The target is the S4 domain-containing protein YaaA, from the Terrabacteria group.

Target sequence: MEKITTEYITLQQFLKFSGIAQTGGEAKIFVKEKEIYVNDEKENRRGRKLYPGDKVKVDGKTFEVL

Starting antibody Fv, with heavy (HC) and light (LC) chains each numbered sequentially: VH: QVQLQESGPGLVKPSQTLSLTCTVSGYSITGGYVWNWIRQHPGKGLEWIGYIRRSGSTNYNPSLKSRVTISRDTSKNQFSLKLSSVTAADTAVYYCARDTLKGWYWGQGTLVTVSS VL: DVVMTQSPLSLPVTLGQPASISCRSSQSFVNGYVAALVEWFQQRPGQSPRLLIYGTSSRASGVPDRFSGSGSGTDFTLKISRVEAEDVGVYYCYQTLQIPPTFGQGTKLEIK

This is the structural model for those sequences.
């Protein structure tokens, strides 16, 4: 598994990379509509920075940022 | 501290609708998270039924979708399960649960038996 | 549906000895940016399930450090370094990669 090459990805990018959202337009909508938690903290900002090792829970689905 | 408690009839006749309510204390069901119904069949494992979000929107197990409704009463801080057209195969212990990343809160479970 | 297959289904263990439970998923959702993760639950006799491991390898709140999880892709493992009497129960792995989220069949841990 390859880790991200930048220091972070945004929550919007995460939603696309995880396959939850298919387009940027979907990701923008989903950030507000889905129950999203980063390391157990509620998050609704699409620009939220996510670093390797962060755990993201979206509507009960749990992911790790690589 | 967050607590969840299932309530409803323990015996339901075939073809009727199973109806359960989860009463939540210590956290508002409109505050976040997803609010789940999960059941455990005798001698078998756990099966996710569905959840309701703080917005009231729902998501259901496709195997049950035609028979399931999950709803809420925000004034009582409750969410509910209705499962229609039940058969003996729906006999199970029913749990309500809220998942968080680091821990889940489960109700104690309530046995529902479907029998003539 | 994603099928979660546990092995063994019955696990008798001597007190103080290690135990290992494997879980294999029928699908993997891993790419170069994110990994979808599994959870492990413990259900003691007569009790509701309790989260043990989240994010494949992180211990849930209040879980002793003798429990550990590992894995990636389709293969996941729960280990108990030193089994204690209170560890008797059924252990389930759980995936949320796709709807419906699904549990493994359960592994019944017993003290021999």

All structures and outcomes here are computed rather than measured, so real binding may differ.

The model says HC Gly31→Gln leaves the interface about as strong as in the starting design. This CDR-H1 glycine only grazes target Tyr37 and Lys42. Glutamine gains a backbone hydrogen bond with Lys42, to no evident benefit, and the starting design remains the current lead.

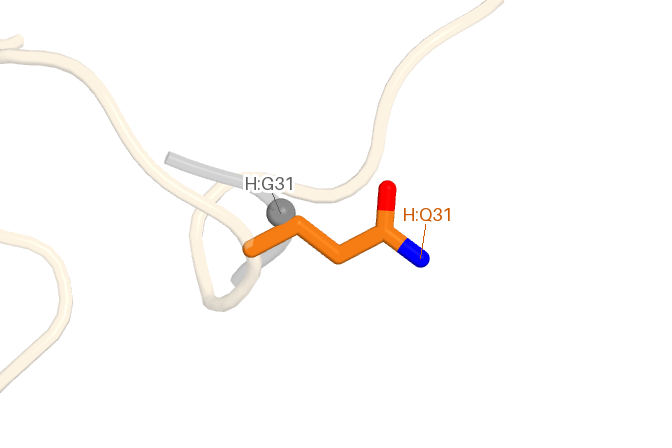
HC Gly31→Gln, with no target residue near enough to draw; close-ups show old side chains in gray, new ones in orange and target residues in blue. Here and below, any dashes link polar atoms that lie close in one sampled model; the discussion ignores those that don't recur across predictions.

With LC Val34→His, the binder is predicted to bind less tightly. The CDR-L1 valine rests against Phe14 and Ser18 in a target helix. The mutant has no reliable pose to inspect, but a larger, polar ring may fit this partly hydrophobic site poorly. Valine stays.

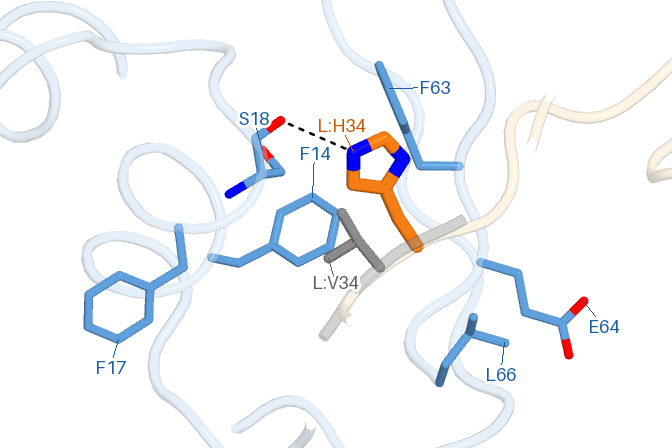
LC Val34→His near target Phe14, Phe17, Ser18 and Phe63.

The complex bearing LC Ala36→Met is expected to be looser than with the current lead. Alanine lies against target Phe63, between LC Ala35 and Leu37, whose backbones pair with a target strand. The mutant cannot be placed with confidence, perhaps because that close pairing leaves no room for a long side chain. It is set aside.

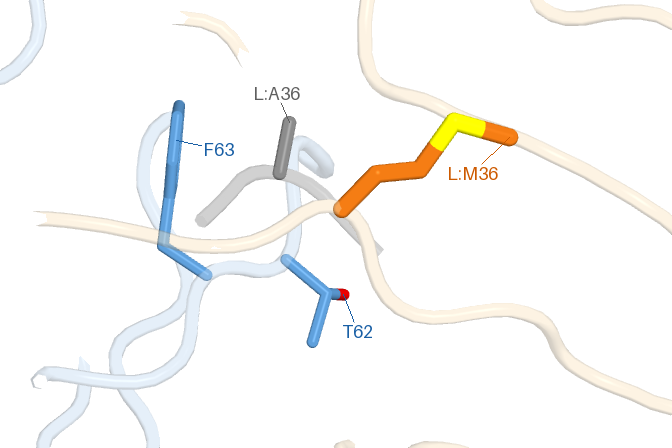
LC Ala36→Met beside target Thr62 and Phe63.

After LC Pro101→Phe, the modelled interface is far more stable. Proline makes no lasting target contact from this CDR-L3 position, whereas phenylalanine lies against target Gly60 and Lys61. An exposed glycine and a lysine's aliphatic stem plausibly make a good seat for a flat ring. HC Tyr51 also gains a hydrogen bond to the target Asp59 backbone, although LC Thr96 loses its bond to Gly60 and HC Asp99 stops packing against target Lys57. This mutant becomes the current lead.

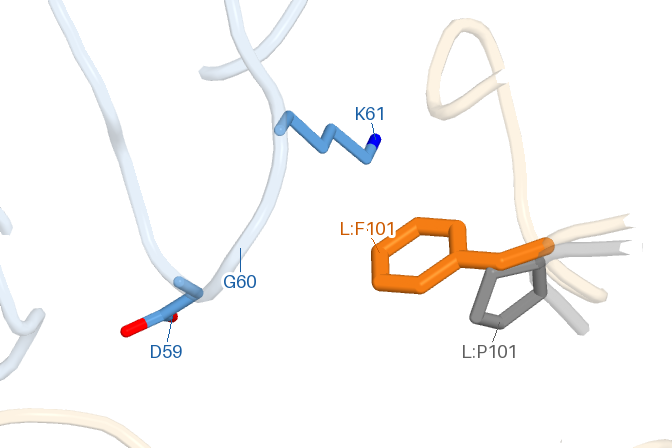
LC Pro101→Phe with target Asp59, Gly60 and Lys61.

The model says LC Val30→Ala with LC Tyr33→Met weakens the interface. Valine's light touch on target Leu66 disappears. Methionine keeps the tyrosine's contact with target Phe17 and its backbone pairing with Leu66, and also reaches Ile4. LC Glu39 loses its hydrogen bond to target Thr62. These modest changes do not clearly explain the decline, and neither substitution is kept.

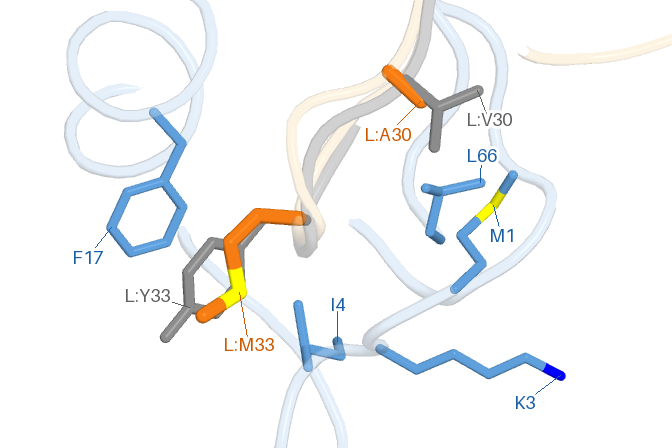
LC Val30→Ala and Tyr33→Met near target Met1, Ile4, Phe17 and Leu66.

With HC Tyr51→Phe and LC Thr96→Phe, predicted binding is much weaker. In the current lead, the tyrosine hydrogen-bonds to the target Asp59 backbone, and the threonine to that of Thr62 while touching Gly60 and Lys61. No dependable pose emerges for the mutant. Both substitutions remove a hydroxyl and one adds considerable bulk, so either could be responsible. Both are dropped.

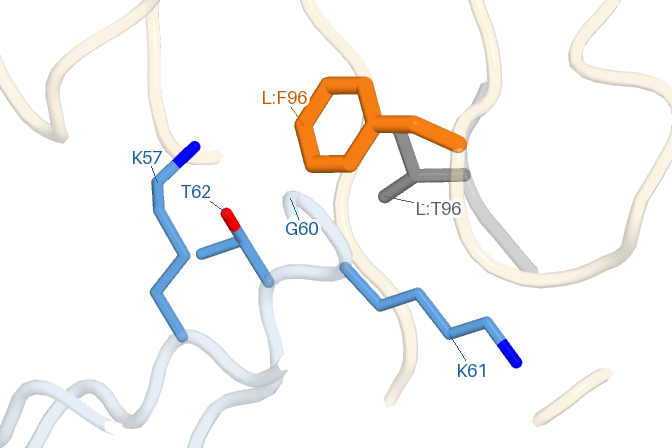
LC Thr96→Phe near target Lys57, Gly60, Lys61 and Thr62.

The complex bearing HC Tyr51→Trp and LC Gly32→Tyr is computed to be tighter. Tryptophan, which also carries a hydrogen-bond donor, preserves both the packing and the backbone bond at target Asp59. The new LC tyrosine reaches target Phe17, where glycine only brushed Leu66. HC Arg53 gains a salt bridge to target Glu33, while LC Glu39 loses its bond to target Thr62. More aromatic coverage may help, though the credit cannot be divided. Both substitutions enter the current lead.

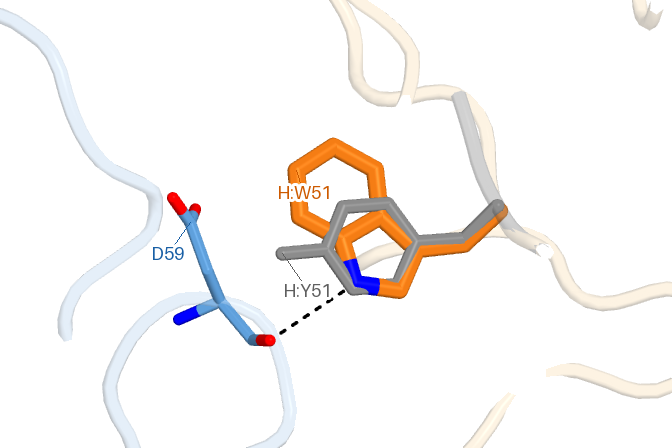
HC Tyr51→Trp beside target Asp59.

After HC Gly32→Ala, the predicted interface is less stable. Glycine skims target Glu35 and Tyr37, and the added methyl settles against Tyr37. However, HC Tyr33 loses its backbone bond with Glu35, HC Lys102 loses its own with target Asp40, and HC Arg53 trades its salt bridge to target Glu33 for a bond to that residue's backbone. Even a methyl may disturb how CDR-H1 sits, and glycine is retained.

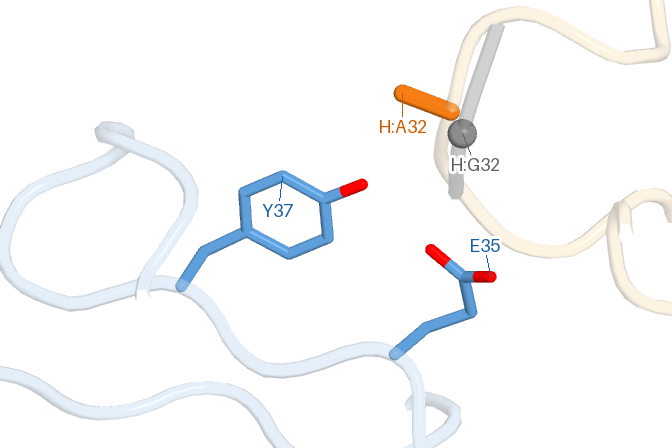
HC Gly32→Ala near target Glu35 and Tyr37.

The model says HC Gly32→Ala together with LC Tyr33→Met greatly weakens the interface. Alanine here has only glycine's faint contacts. Methionine holds target Ile4, Phe17 and Leu66 but gives up the tyrosine's reach to Glu2 and Lys3. LC Val34 slips off target Phe17, although LC Glu39 regains its bond to target Thr62. The drop exceeds that for alanine alone, suggesting methionine adds a cost in this setting. The current lead stands.

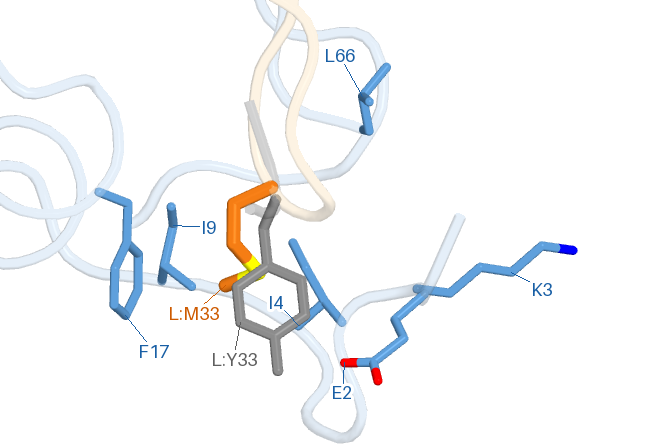
LC Tyr33→Met among target Glu2, Lys3, Ile4, Phe17 and Leu66.

With LC Tyr33→Met, Thr96→Ser and Leu97→Lys, the binder is expected to bind more tightly. Methionine retains the tyrosine's contacts except target Glu2, which LC Tyr32 picks up. Serine sheds threonine's packing but hydrogen-bonds to the target backbone at Gly60 as well as Thr62. Lysine barely reaches target Lys61 and Phe63, where leucine leaned on Phe63, and HC Asp99 packs against target Lys57 again. A smaller residue at LC 96 may let CDR-L3 sit closer, but no substitution is isolated. All three join the current lead.

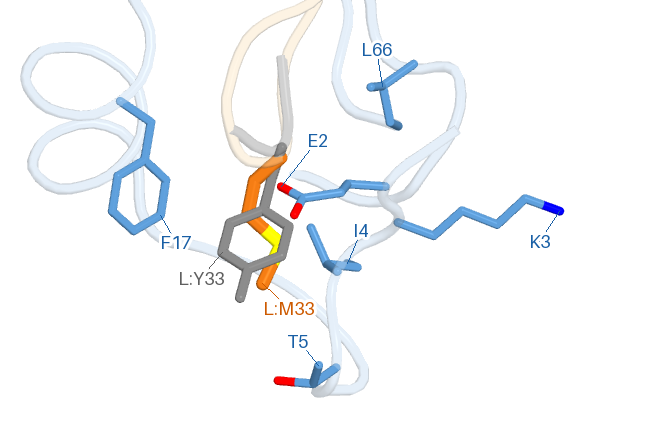
LC Tyr33→Met with target Glu2, Lys3, Ile4, Phe17 and Leu66.

The complex bearing HC Gly32→Tyr, HC Val34→Thr and LC Val34→Trp is predicted to be far looser. Tyrosine gains packing on target Tyr37 and Lys42, threonine gives up valine's snug contact with target Glu35 and Asp59, and tryptophan exchanges target Phe17 for Phe63. HC Tyr33 finds new contacts at target Asp40 and Lys57, but HC Leu101 loses its backbone bond with Asp40, and HC Asp99 its packing on Lys57. Added bulk may be displacing the loops. None of these is kept.

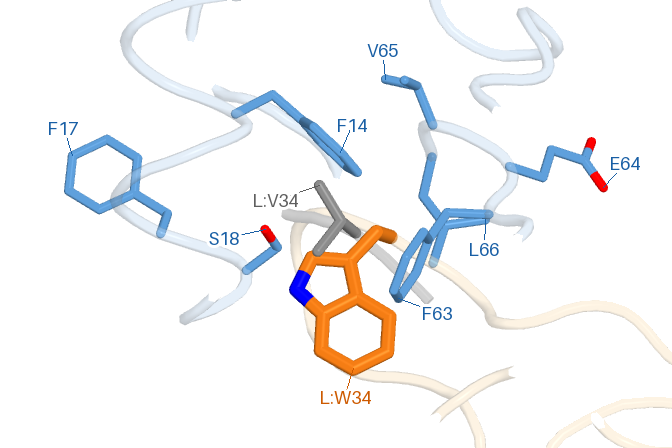
LC Val34→Trp among target Phe14, Phe17, Ser18 and Phe63.

After HC Gly32→Arg and LC Gly55→Glu, the modelled interface is much less stable. Both glycines scarcely meet the target, whereas arginine lies against target Tyr37 and forms a salt bridge with Asp40, and glutamate contacts target Lys55. Yet the surrounding HC contacts rearrange just as in the previous mutant. That points toward their shared feature, a large residue at HC 32, without proving it. The pair is discarded.

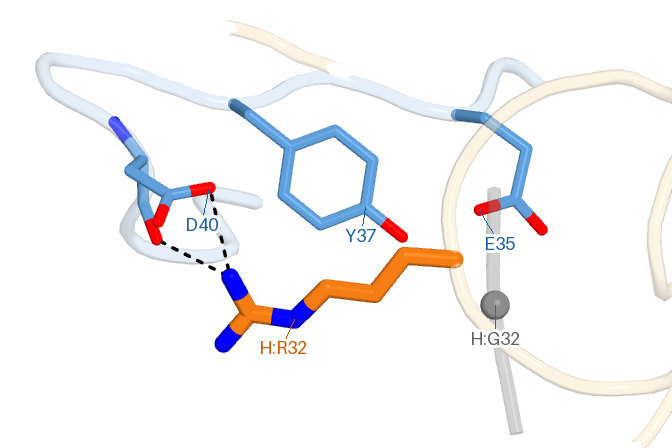
HC Gly32→Arg near target Glu35, Tyr37 and Asp40.

The model says HC Arg53→His weakens the interface sharply. The CDR-H2 arginine stretches across target Glu33, Lys34 and Glu35 to Asp59, forming salt bridges with Glu33 and Asp59 despite the like charge of Lys34. Histidine manages only a hydrogen bond to Asp59, and packing also thins at HC Asp99, LC Tyr32 and LC Met33. Being shorter and mostly neutral, it probably cannot span this acidic patch. Arginine stays.

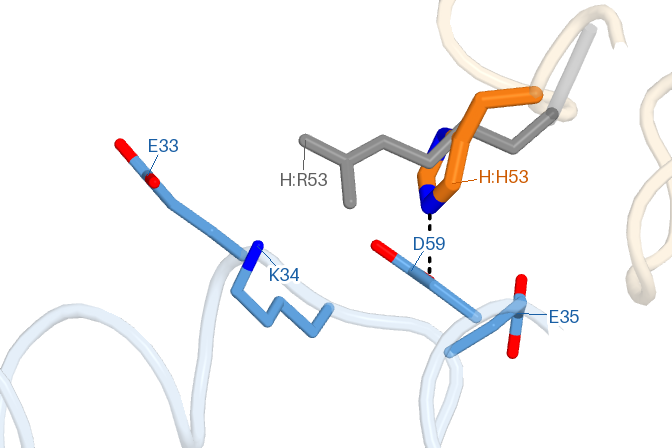
HC Arg53→His facing target Glu33, Lys34, Glu35 and Asp59.

With LC Tyr32→Leu and Ser96→Pro, predicted binding is about as tight as before. Leucine keeps target Glu2 but loses Phe17. Proline forfeits serine's bond to target Gly60, but packs against Thr62 and pairs with it through the backbone, while LC Glu39 gains a salt bridge to target Lys57. Gains and losses may cancel, and the current lead is unchanged.

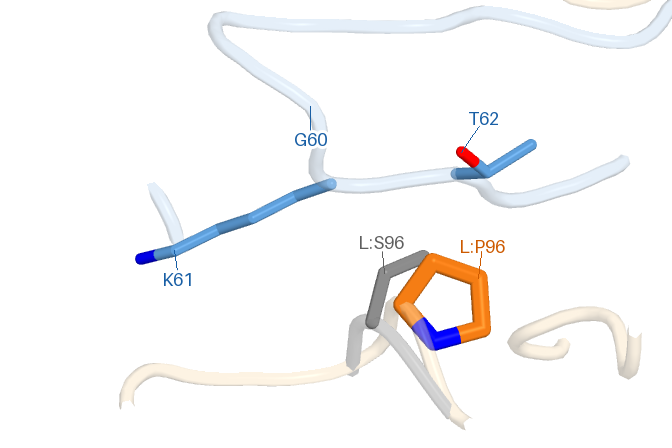
LC Ser96→Pro beside target Gly60, Lys61 and Thr62.

The complex bearing HC Leu101→His is expected to be much looser. The CDR-H3 leucine nestles against target Asn39 and Lys55 and makes a backbone hydrogen bond with Asp40. The mutant's pose is too uncertain to interpret, but a rigid, polar ring may be a poor replacement for an aliphatic group against the lysine stem. Leucine is retained.

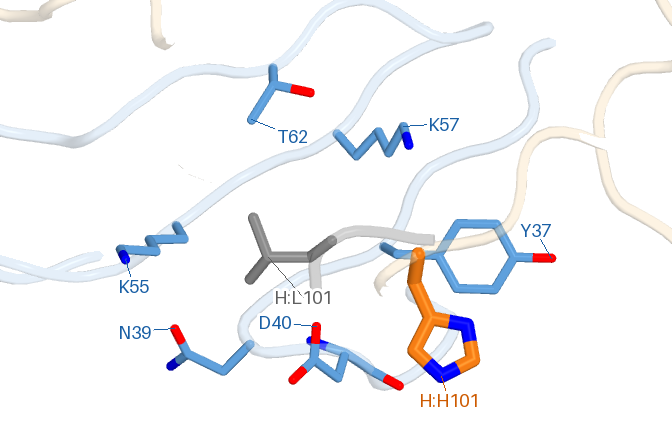
HC Leu101→His near target Tyr37, Asn39, Asp40 and Lys55.

After HC Lys102→Arg, the computed interface is about as stable as before. Lysine contributes only a backbone hydrogen bond with target Asp40. Arginine keeps it and adds packing and a salt bridge there, plus a bond to the target Asn39 backbone, while HC Asp99 loses its packing on target Lys57. The extra polar contacts may merely replace interactions with water. Lysine stays.

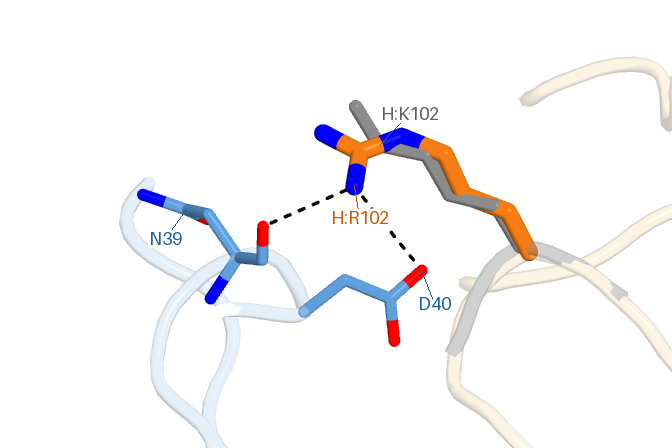
HC Lys102→Arg beside target Asn39 and Asp40.

The best design carries HC Tyr51→Trp and LC Gly32→Tyr, Tyr33→Met, Thr96→Ser, Leu97→Lys and Pro101→Phe. It has a confidently modelled interface and is predicted to bind far more tightly than the starting design.

Final sequence: VH: QVQLQESGPGLVKPSQTLSLTCTVSGYSITGGYVWNWIRQHPGKGLEWIGWIRRSGSTNYNPSLKSRVTISRDTSKNQFSLKLSSVTAADTAVYYCARDTLKGWYWGQGTLVTVSS VL: DVVMTQSPLSLPVTLGQPASISCRSSQSFVNYMVAALVEWFQQRPGQSPRLLIYGTSSRASGVPDRFSGSGSGTDFTLKISRVEAEDVGVYYCYQSKQIPFTFGQGTKLEIK

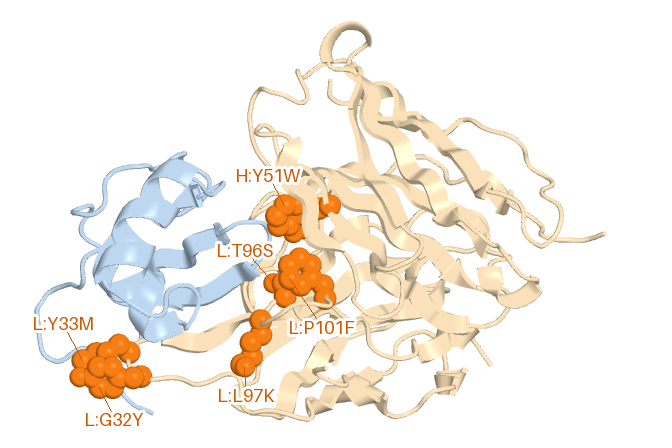
The final complex, with the target in pale blue, the binder in pale orange and side chains that differ from the start as orange spheres.

Against this target, the predictions favor backbone pairing of LC Met33, Ala35 and Leu37 with target Leu66, Glu64 and Thr62. Alongside it, they favor compact hydrophobic side chains: valine at LC 34 against target Phe14 and Phe17, and alanine at LC 36 against target Phe63.

At the target's Asp59–Lys61 turn, the clearest predicted gain from a single substitution is the aromatic ring at LC 101. The better designs also have an aromatic hydrogen-bond donor at HC 51 and a small residue at LC 96, though both positions are tested only in combinations. On the HC side, the predictions favor a long positive side chain at 53 for target Glu33 and Asp59, leucine at 101 against target Asn39 and Lys55, and glycine at 32. The untested salt bridges from HC Arg54 to target Glu35 and HC Asp99 to target Lys57 also persist in the best design.

The predictions argue against any side chain at HC 32, extra bulk at LC 34 or 36, and histidine at HC 53 or 101. Added polar contacts at HC 31 and 102 bring no predicted gain, and a new contact seems worthwhile only when the surrounding loops keep their hold.